# Fitting an antibody Fv to photosystem II extrinsic protein U

How does an antibody cover a surface where exposed nonpolar groups lie among arginines and lysines? Burying carbon is generally favorable, but every charge or polar group taken out of water needs a new partner. This is the problem posed by our site on photosystem II extrinsic protein U, from the chloroplast of the diatom Phaeodactylum tricornutum.

Target sequence: AIRDYENVGYLGGSEIVDVNNANVRVYLKMPGLYPTLAGKIASNGPYNAVGDLYNIPGLSGKEKELLKKYESRFTAQKPQADYVIDRFNNGLYR

Starting Fv: VH: QITLKESGPTLVKPTQTLTLTCTFSGFSLSKNFVMVSWIRQPPGKALEWLASIFLFDFKDYNPSLKSRLTVTKDTSKNQVVLTMTNMDPVDTATYYCARLDDHSFDYWGQGTLVTVSS VL: DIQMTQSPSSLSTSVGDRVTITCRASQDIEDLFAWYQQKPGKAPKLLIYDADSLESGVASRFSGSGSGTDFTFTISSLQPEDVATYFCQQYRDETATFGQGTKLEIK

Predicted structure:
């Protein structure tokens, strides 16, 4: 059997969000991140570790504070092509 | 220096499709962090958000209207286009485009009144 | 769906008076909140963002406060040019919900 993504809760079903694979709308669960910082996170991946989020170019001071506020709720899993391609796909939720 | 200008028809008949264009000056839509929204205001009533194009071209629509709305961006013309199908007299409003800076609308067009009547 | 309830709906007061307008959110929106001014026949103008931050070029007589569900907009000394309708806006979720507005007039 082909090994699948190990915790689909990281895609929106849990408190922890996978910054490499989650859809931008998942960040609605973290007040202040959507749409701006969520879009920056999704666009500047993949990340080897959550700490690499601070290397995103053009982060404002407020955005750095938001990253710090929520950093225990992030994880950086191995990028999966099927999820990566849908990170910005909001047509399914119209 | 930053300006937005709405253009399109001011009179539409019921059931017709409305197409409005927002043209930007003083900044470029080709930048990854530029976000634009369409907002309308019926005469004497509250503002109602319609649609947004966010950074990296993902989009959101007012859920009550989403089946009727399409928003697109043309970076080569520095324009954003709103299409709204099946117009009705209750859709009579001033239609604004606005730049979304993070979470709030820092620059607005002057607005265009669209009247929907037979 | 987050609803914004604004009060009063209209207000008539004198030049030099302190003006207070309130908005209440139907749920906790932290400080993800803005105030706008709209003069007749004109587009809205952003005055205050993040509940209490003054937008560049906006007069210092305008201020905002609050967090959570209750927000207050203040004009410390009303000027004739402040005659307008004032709107609040939340941006906690993916929608941009606006209050119904407060029409401010001079006596």
């Amino acid at each position: 059997a082909i090994r699948d993504y190990e915790n689909v809760g990281y895609l929106g079903g849990s408190e922890i969000v996978d910054v490499n694979n989650a859809n931008v709308r998942v960040y609605l669960k973290m007040p202040g991140l959507y749409p701006t910082l969520a879009g920056k996170i999704a666009s500047n991946g993949p990340y080897n570790a959550v700490g690499d989020l601070y290397n995103i170019p053009g982060l404002s001071g407020k955005e750095k504070e938001l990253l710090k506020k929520y950093e225990s709720r992030f994880t950086a899993q191995k990028p999966q092509a099927d999820y990566v391609i849908d990170r910005f796909n909001n047509g399914l939720y119209r | 220096q930053i300006t937005l200008k709405e253009s399109g028809p001011t009179l539409v008949k019921p059931t017709q499709t409305l197409t409005l264009t927002c043209t930007f000056s003083g900044f470029s839509l080709s930048k990854n962090f530029v976000m634009v929204s369409w907002i309308r205001q019926p005469p004497g009533k509250a503002l109602e958000w319609l649609a947004s194009i966010f950074l990296f071209d993902f989009k959101d629509y007012n859920p009550s209207l989403k089946s009727r709305l399409t928003v697109t961006k043309d970076t080569s013309k520095n324009q954003v286009v709103l299409t709204m199908t099946n117009m009705d007299p209750v859709d009579t409003a001033t239609y604004y485009c606005a730049r979304l800076d993070d979470h709030s609308f820092d620059y607005w067009g002057q607005g265009t009144l669209v009247t929907v009547s037979s | 769906d987050i609803q914004m309830t604004q009060s009063p709906s209209s207000l008539s007061t004198s030049v030099g008076d302190r003006v207070t307008i309130t908005c209440r959110a139907s749920q906790d929106i932290e400080d993800l909140f803005a105030w706008y001014q709209q003069k007749p026949g004109k587009a809205p103008k952003l005055l205050i963002y993040d509940a209490d931050s003054l937008e560049s070029g906006v007069a210092s007589r305008f201020s905002g406060s609050g967090s959570g569900t209750d927000f207050t907009f203040t004009i410390s000394s009303l000027q004739p040019e402040d005659v307008a309708t004032y709107f609040c806006q939340q941006y906690r979720d993916e929608t941009a919900t606006f209050g119904q507005g407060t029409k401010l007039e001079i006596k």

All structures and effects on binding here are computed predictions, not measurements. Numbering runs sequentially along each chain, without an antibody scheme. Each round is compared with the baseline, the best design so far.

## Round 1: heavy-chain F58T

Following heavy-chain F58T, the Fv is predicted to bind more weakly. This CDR-H2 phenylalanine rests against target V24, Y34, P35 and F88, whereas threonine only grazes the area. A small, polar side chain probably covers this largely nonpolar patch poorly. The starting design remains the baseline.

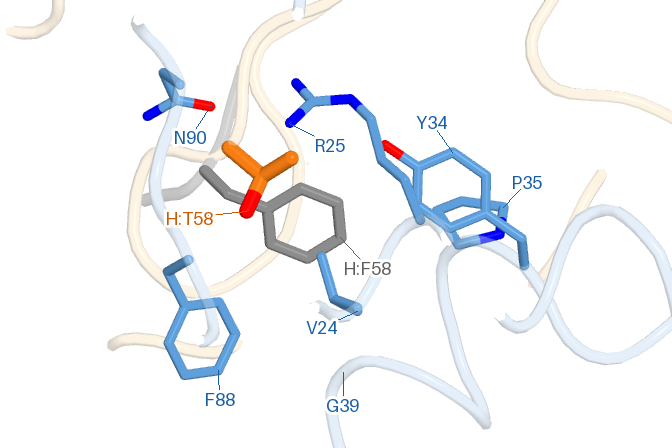
Heavy-chain F58T near target V24, Y34, P35 and F88, with the old side chain gray, the new one orange and target residues blue. The close-ups each come from a single predicted structure, whose polar contacts are dashed; some don't hold up in repeat predictions, and the text doesn't count them.

## Round 2: heavy-chain F58I + light-chain E94D

In the heavy-chain F58I + light-chain E94D variant, predicted recognition is essentially intact. Isoleucine keeps target V24 and F88 but gives up Y34 and P35. In CDR-L3, the shorter acid forms its salt bridge with target R94 instead of R25. Each replacement preserves its chemical class, which may explain the tolerance. The pair is not carried forward.

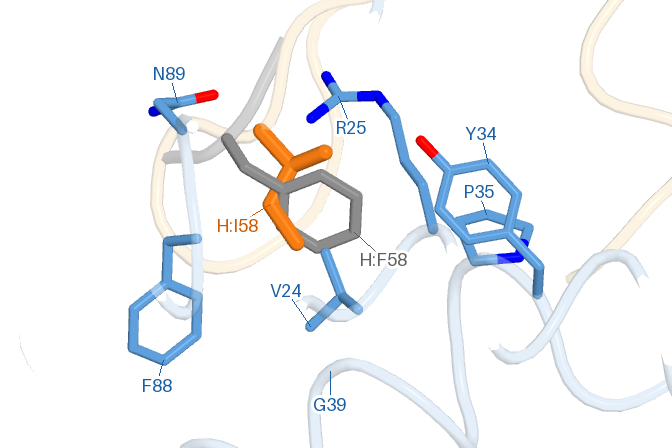
Heavy-chain F58I beside target V24, R25, Y34 and F88.

## Round 3: heavy-chain F58I

Once heavy-chain F58I is introduced alone, modelled binding is neither appreciably tighter nor weaker. Isoleucine meets target F88 and N90, while heavy-chain F33 picks up target P35, T36 and G39. Comparison with threonine suggests that hydrophobic bulk matters more here than an aromatic ring. The baseline stands.

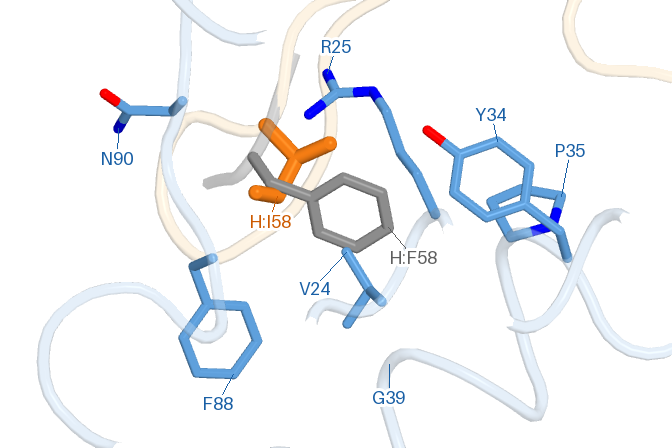
Heavy-chain F58I with target P35, F88 and N90 among its surroundings.

## Round 4: heavy-chain F56E

Heavy-chain F56E probably makes a better binder, according to the prediction. The CDR-H2 ring lies against target G39, S43 and F88, yet the glutamate that replaces it has no stable partner. The pose shifts: heavy-chain F54 moves from target Y34 and P35 to G39 and K40, and heavy-chain D57 reaches target F88.

The benefit may come from this resettling, with glutamate comfortable in water. This variant becomes the baseline.

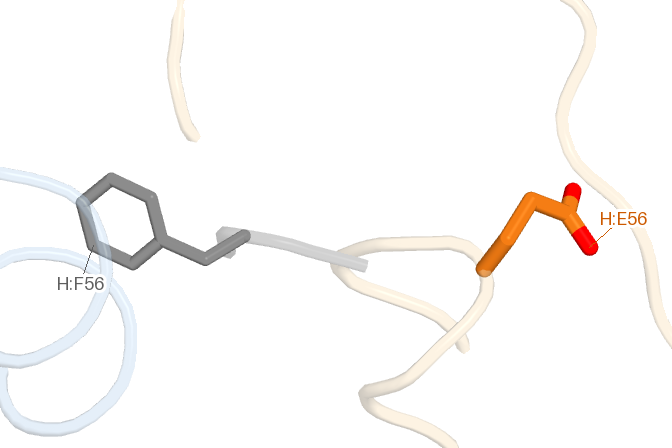
Heavy-chain F56E, with the old binder laid onto the new pose and no target residue close enough to draw.

## Round 5: heavy-chain F33I + F58I

Should heavy-chain F33I + F58I be made, recognition is expected to improve slightly. In CDR-H1, position 33 moves from target K40 and N44 to G39 and K40. Heavy-chain position 58 retains target V24, F88 and N89 and adds R25, but loses Y34, P35, G39 and a backbone hydrogen bond to N89.

Neighbors take up some of the vacated surface: heavy-chain M35 reaches target Y34, and heavy-chain F54 returns to target Y34 and P35. Neither replacement is isolated in this pose, so the credit goes to the pair, and both enter the baseline.

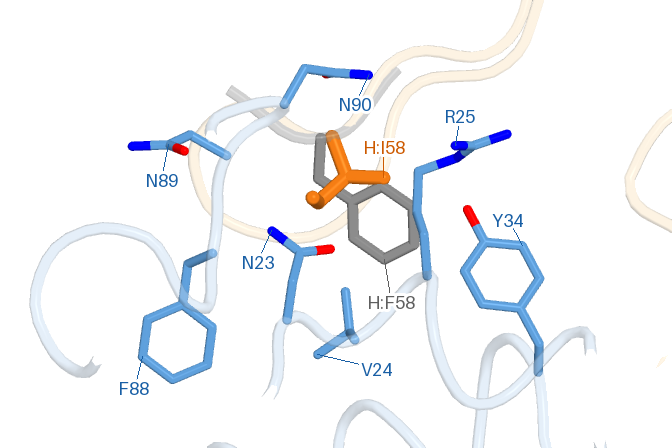
Heavy-chain F58I near target V24, R25, F88 and N89, with the old binder laid onto the new pose.

## Round 6: heavy-chain D101S + H103M

The Fv is altered by heavy-chain D101S + H103M, and its predicted grip loosens greatly. In CDR-H3, the aspartate only brushes target T36, and serine makes no lasting contact. The histidine hydrogen-bonds to the backbone of target G32, while methionine lies against G32 and L33 without that bond. Heavy-chain I33 and M35 also lose packing.

An unsatisfied backbone group is a plausible cause, but so is a change in loop shape on removing the aspartate. The pair is dropped.

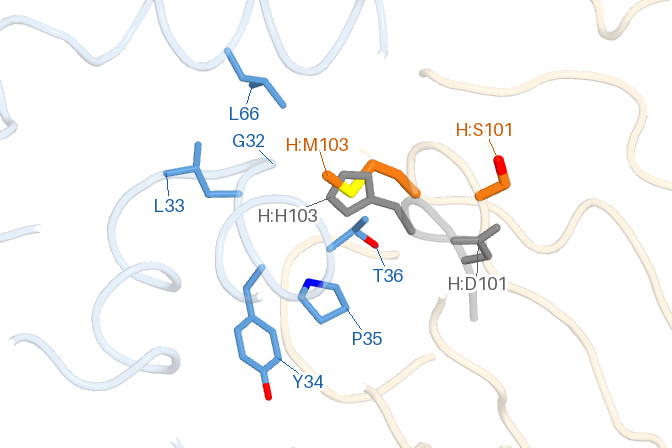
Heavy-chain D101S + H103M near target G32, L33 and T36.

## Round 7: heavy-chain H103Q

Following heavy-chain H103Q, the Fv is predicted to bind about as strongly as before. Glutamine preserves the hydrogen bond to the target G32 backbone and adds one to that of Y34. This fits a preference for a hydrogen-bonding side chain, though it does not separate the replacements of round 6. Histidine stays.

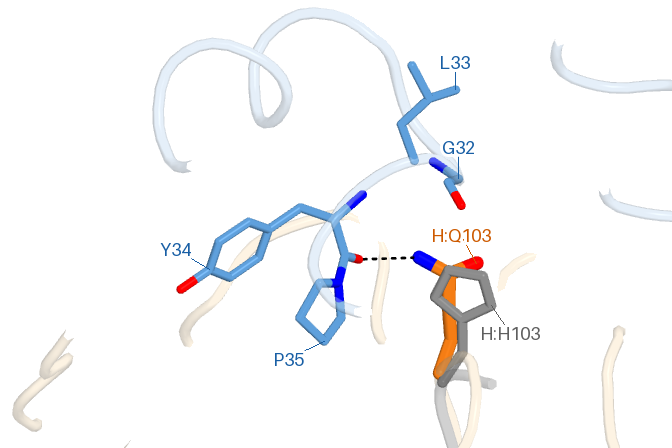
Heavy-chain H103Q beside target G32, L33, Y34 and P35.

## Round 8: heavy-chain E56Y

In the heavy-chain E56Y variant, computed recognition is slightly better. In the current baseline the glutamate touches target F88, and tyrosine does likewise. Elsewhere, heavy-chain I33 gains target T36, and heavy-chain D60 settles against target Y34. Tyrosine may offer the target's phenylalanine a better packing face while keeping a polar tip. It joins the baseline.

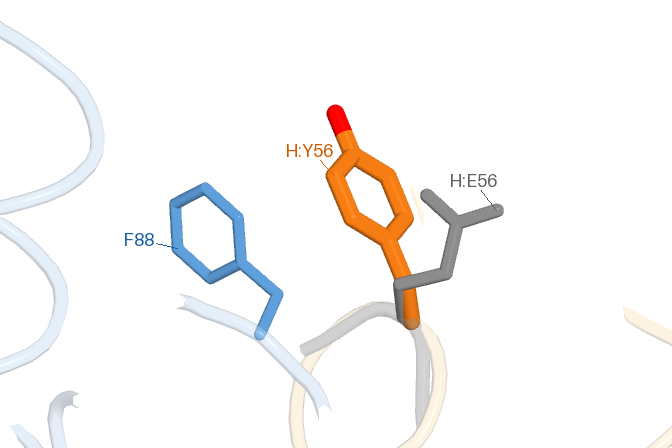
Heavy-chain E56Y next to target F88.

## Round 9: light-chain Y91H

Once light-chain Y91H is introduced, the Fv becomes a tighter binder in the prediction. The CDR-L3 tyrosine has no persistent target contact, and histidine only skims target Y34 and P35. Heavy-chain D102 gains packing with target T36 and no longer sits near the like charge of target E63, while light-chain D50 packs against target K62.

The histidine's own contacts hardly explain the gain, which may be indirect. The replacement is carried forward.

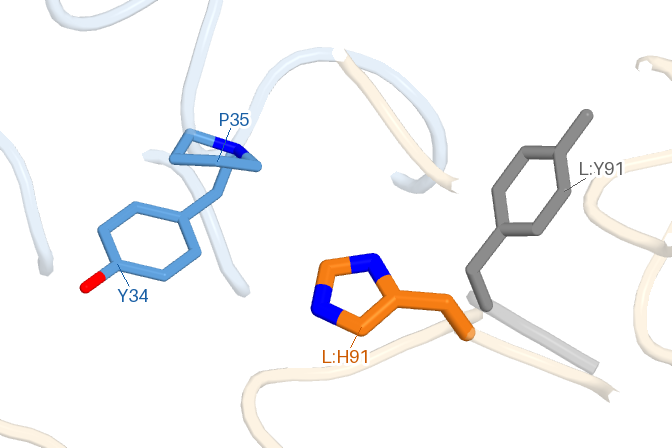
Light-chain Y91H near target Y34 and P35.

## Round 10: heavy-chain F54W

Heavy-chain F54W is computed to be a probably neutral change. The larger CDR-H2 ring exchanges target P35 for V24 and G39. Hydrogen bonds appear elsewhere, but the backbone bond between heavy-chain D57 and target F88 disappears. Gains and losses seem to cancel, and phenylalanine stays.

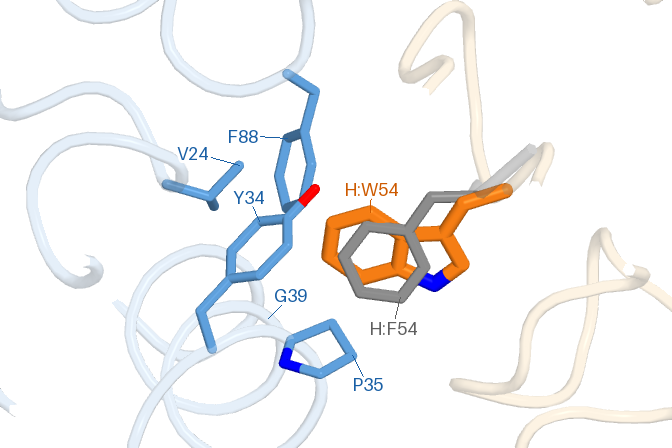
Heavy-chain F54W among target V24, P35 and G39.

## Round 11: heavy-chain I33A

Should heavy-chain I33A be made, predicted recognition continues almost unaltered. Isoleucine spans target T36, G39 and K40. Alanine reaches only T36, but its backbone hydrogen-bonds to that residue, perhaps compensating for the lost packing. The baseline keeps isoleucine.

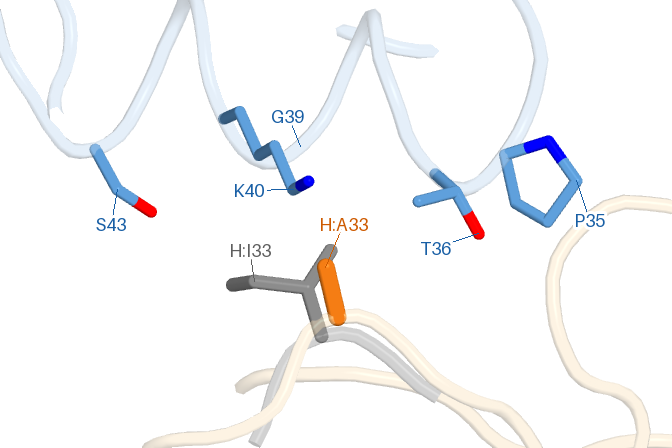
Heavy-chain I33A facing target T36, G39 and K40.

## Round 12: light-chain D93G

The Fv is altered by light-chain D93G, which leaves its modelled grip much as it was. This CDR-L3 aspartate makes only glancing contact with target L28, as glycine does with L28 and Y34. The side chain apparently contributes little, and the baseline is unchanged.

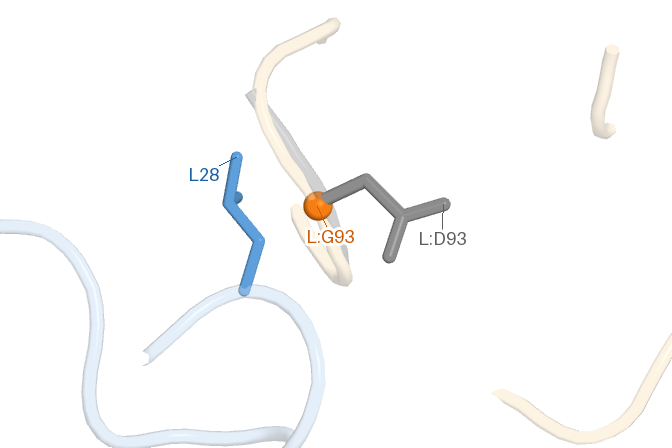
Light-chain D93G near target L28.

## Round 13: heavy-chain D102S

Following heavy-chain D102S, predicted binding is about as strong as before. Serine loses the aspartate's packing against target T36 but keeps the hydrogen bond to it. That bond comes from the CDR-H3 backbone, which probably explains why the side chain can vary. Aspartate is retained.

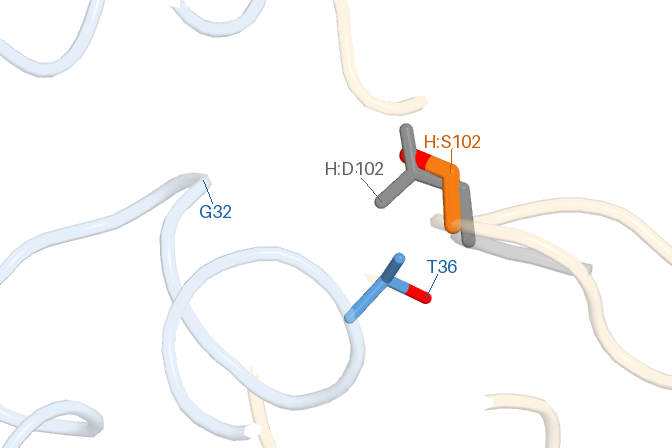
Heavy-chain D102S beside target G32 and T36.

## Round 14: light-chain E30W

In the light-chain E30W variant, predicted recognition is poorer. The CDR-L1 glutamate forms a salt bridge with target K69, whereas tryptophan lies across P31, K69 and Y70. Light-chain L32 and R92 both lose target P31. The new packing evidently fails to repay the lost charge pair and the disturbance to its neighbors. Glutamate stays.

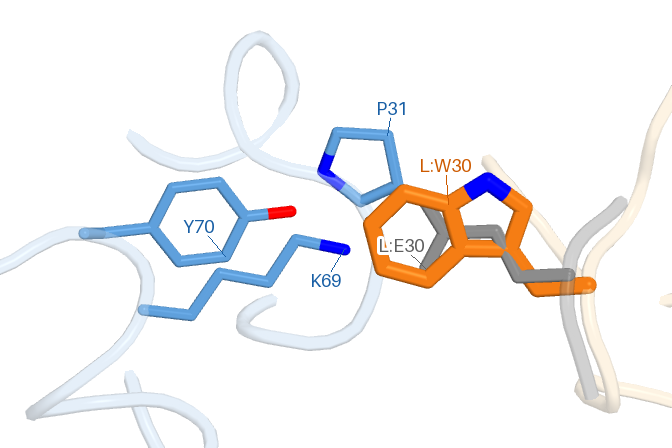
Light-chain E30W with target P31, K69 and Y70.

## Round 15: heavy-chain Y56H

Once heavy-chain Y56H is introduced, expected affinity scarcely moves. Histidine leans on target F88 as tyrosine does, suggesting that either polar ring serves here. The baseline keeps tyrosine.

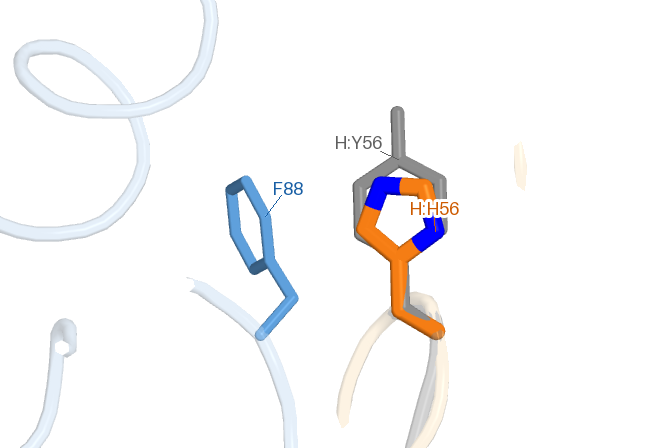
Heavy-chain Y56H next to target F88.

## Round 16: heavy-chain I58L

The prediction marks heavy-chain I58L as probably neutral. Leucine holds target R25, F88 and N89 but releases V24. The backbone hydrogen bond with target F88 passes from heavy-chain D57 to the leucine, so the loop seems able to accommodate either isomer. Isoleucine remains.

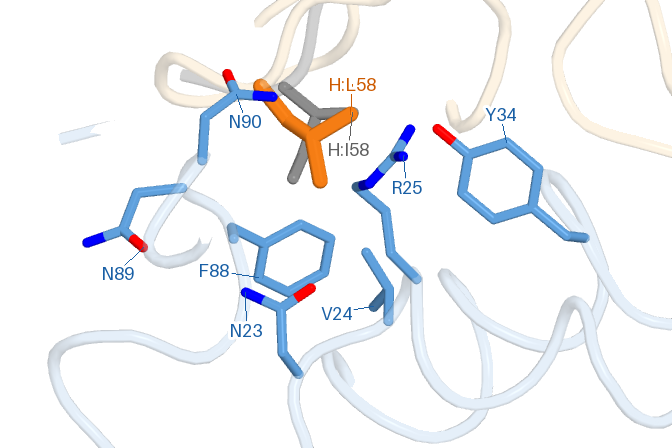
Heavy-chain I58L among target V24, R25, F88 and N89.

## Round 17: heavy-chain L55F + light-chain R92Y

Should heavy-chain L55F + light-chain R92Y be made, recognition is expected to stay about level. The CDR-H2 position still touches target F88, and the CDR-L3 position still touches target P31. Light-chain E94 loses its salt bridge to target R25, hinting, as in round 2, that this pairing is dispensable. Neither replacement is adopted.

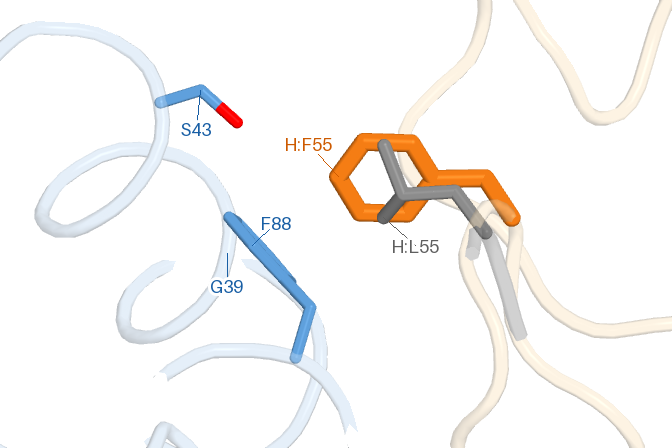
Heavy-chain L55F near target G39, S43 and F88.

## Round 18: heavy-chain M35G

The Fv is altered by heavy-chain M35G, and its computed grip is loosened. This CDR-H1 methionine covers target Y34 and P35, which glycine cannot reach. Heavy-chain Y56 gains target G39 and S43, but target F88 loses its packing with heavy-chain L55 and its backbone bond with heavy-chain D57. Removing the side chain probably leaves a gap and unsettles the adjacent loop. Methionine stays.

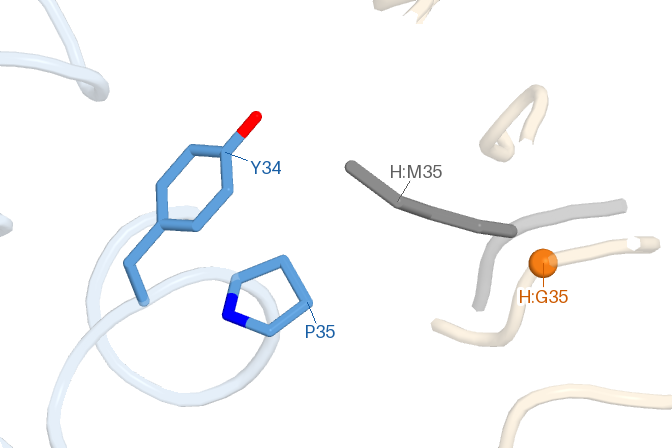
Heavy-chain M35G facing target Y34 and P35.

## Round 19: heavy-chain L55F

Following heavy-chain L55F alone, the Fv is predicted to bind much as before. Phenylalanine keeps the leucine's contact with target F88 and adds G39, while heavy-chain D57 gains a salt bridge to target R94. The contacts do not explain why these additions bring no benefit. Leucine is retained.

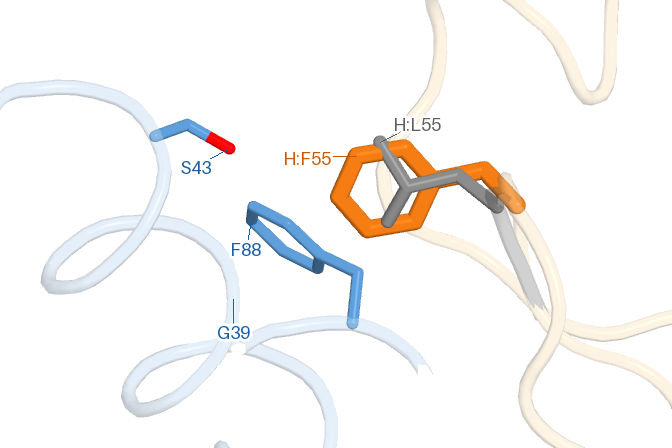
Heavy-chain L55F beside target G39, S43 and F88.

## The resulting design and what the target asks for

The best design is the baseline set in round 9. Relative to the start it carries heavy-chain F33I + F56Y + F58I and light-chain Y91H, and its predicted binding is far better, with a confidently modelled interface.

Final Fv: VH: QITLKESGPTLVKPTQTLTLTCTFSGFSLSKNIVMVSWIRQPPGKALEWLASIFLYDIKDYNPSLKSRLTVTKDTSKNQVVLTMTNMDPVDTATYYCARLDDHSFDYWGQGTLVTVSS VL: DIQMTQSPSSLSTSVGDRVTITCRASQDIEDLFAWYQQKPGKAPKLLIYDADSLESGVASRFSGSGSGTDFTFTISSLQPEDVATYFCQQHRDETATFGQGTKLEIK

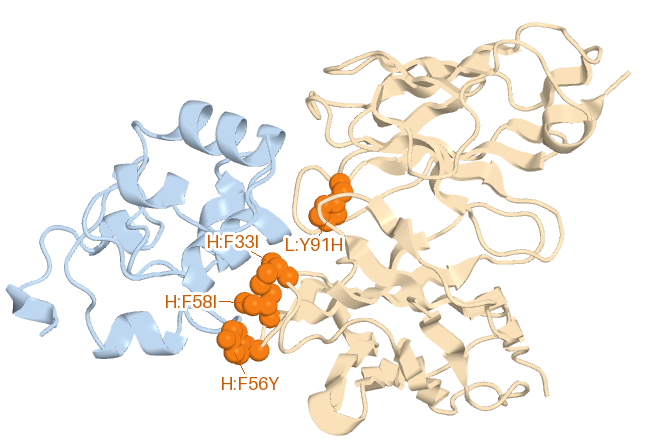
The whole final complex, with the target pale blue, the binder pale orange and side chains that differ from the start as orange spheres.

The predictions favor hydrophobic cover from heavy-chain 35 and 58: methionine over target Y34 and P35, and isoleucine, leucine or phenylalanine beside target F88. At heavy-chain 56 they favor a polar ring, tyrosine or histidine. Histidine is preferred to tyrosine at light-chain 91, despite little direct contact.

Among the polar contacts, they favor histidine or glutamine at heavy-chain 103, bonded to the target G32 backbone, and glutamate at light-chain 30, opposite target K69. The final model also pairs light-chain D31 and D50 with target K62, and heavy-chain D60 with target R25, although no round tests these acids. Heavy-chain 33, 54, 55 and 102 and light-chain 92 to 94 tolerate the alternatives tried.

The predictions disfavor a small polar residue at heavy-chain 58, removal of the side chain at heavy-chain 35, a bulky ring in place of the light-chain 30 acid and, most strongly, heavy-chain D101S + H103M together.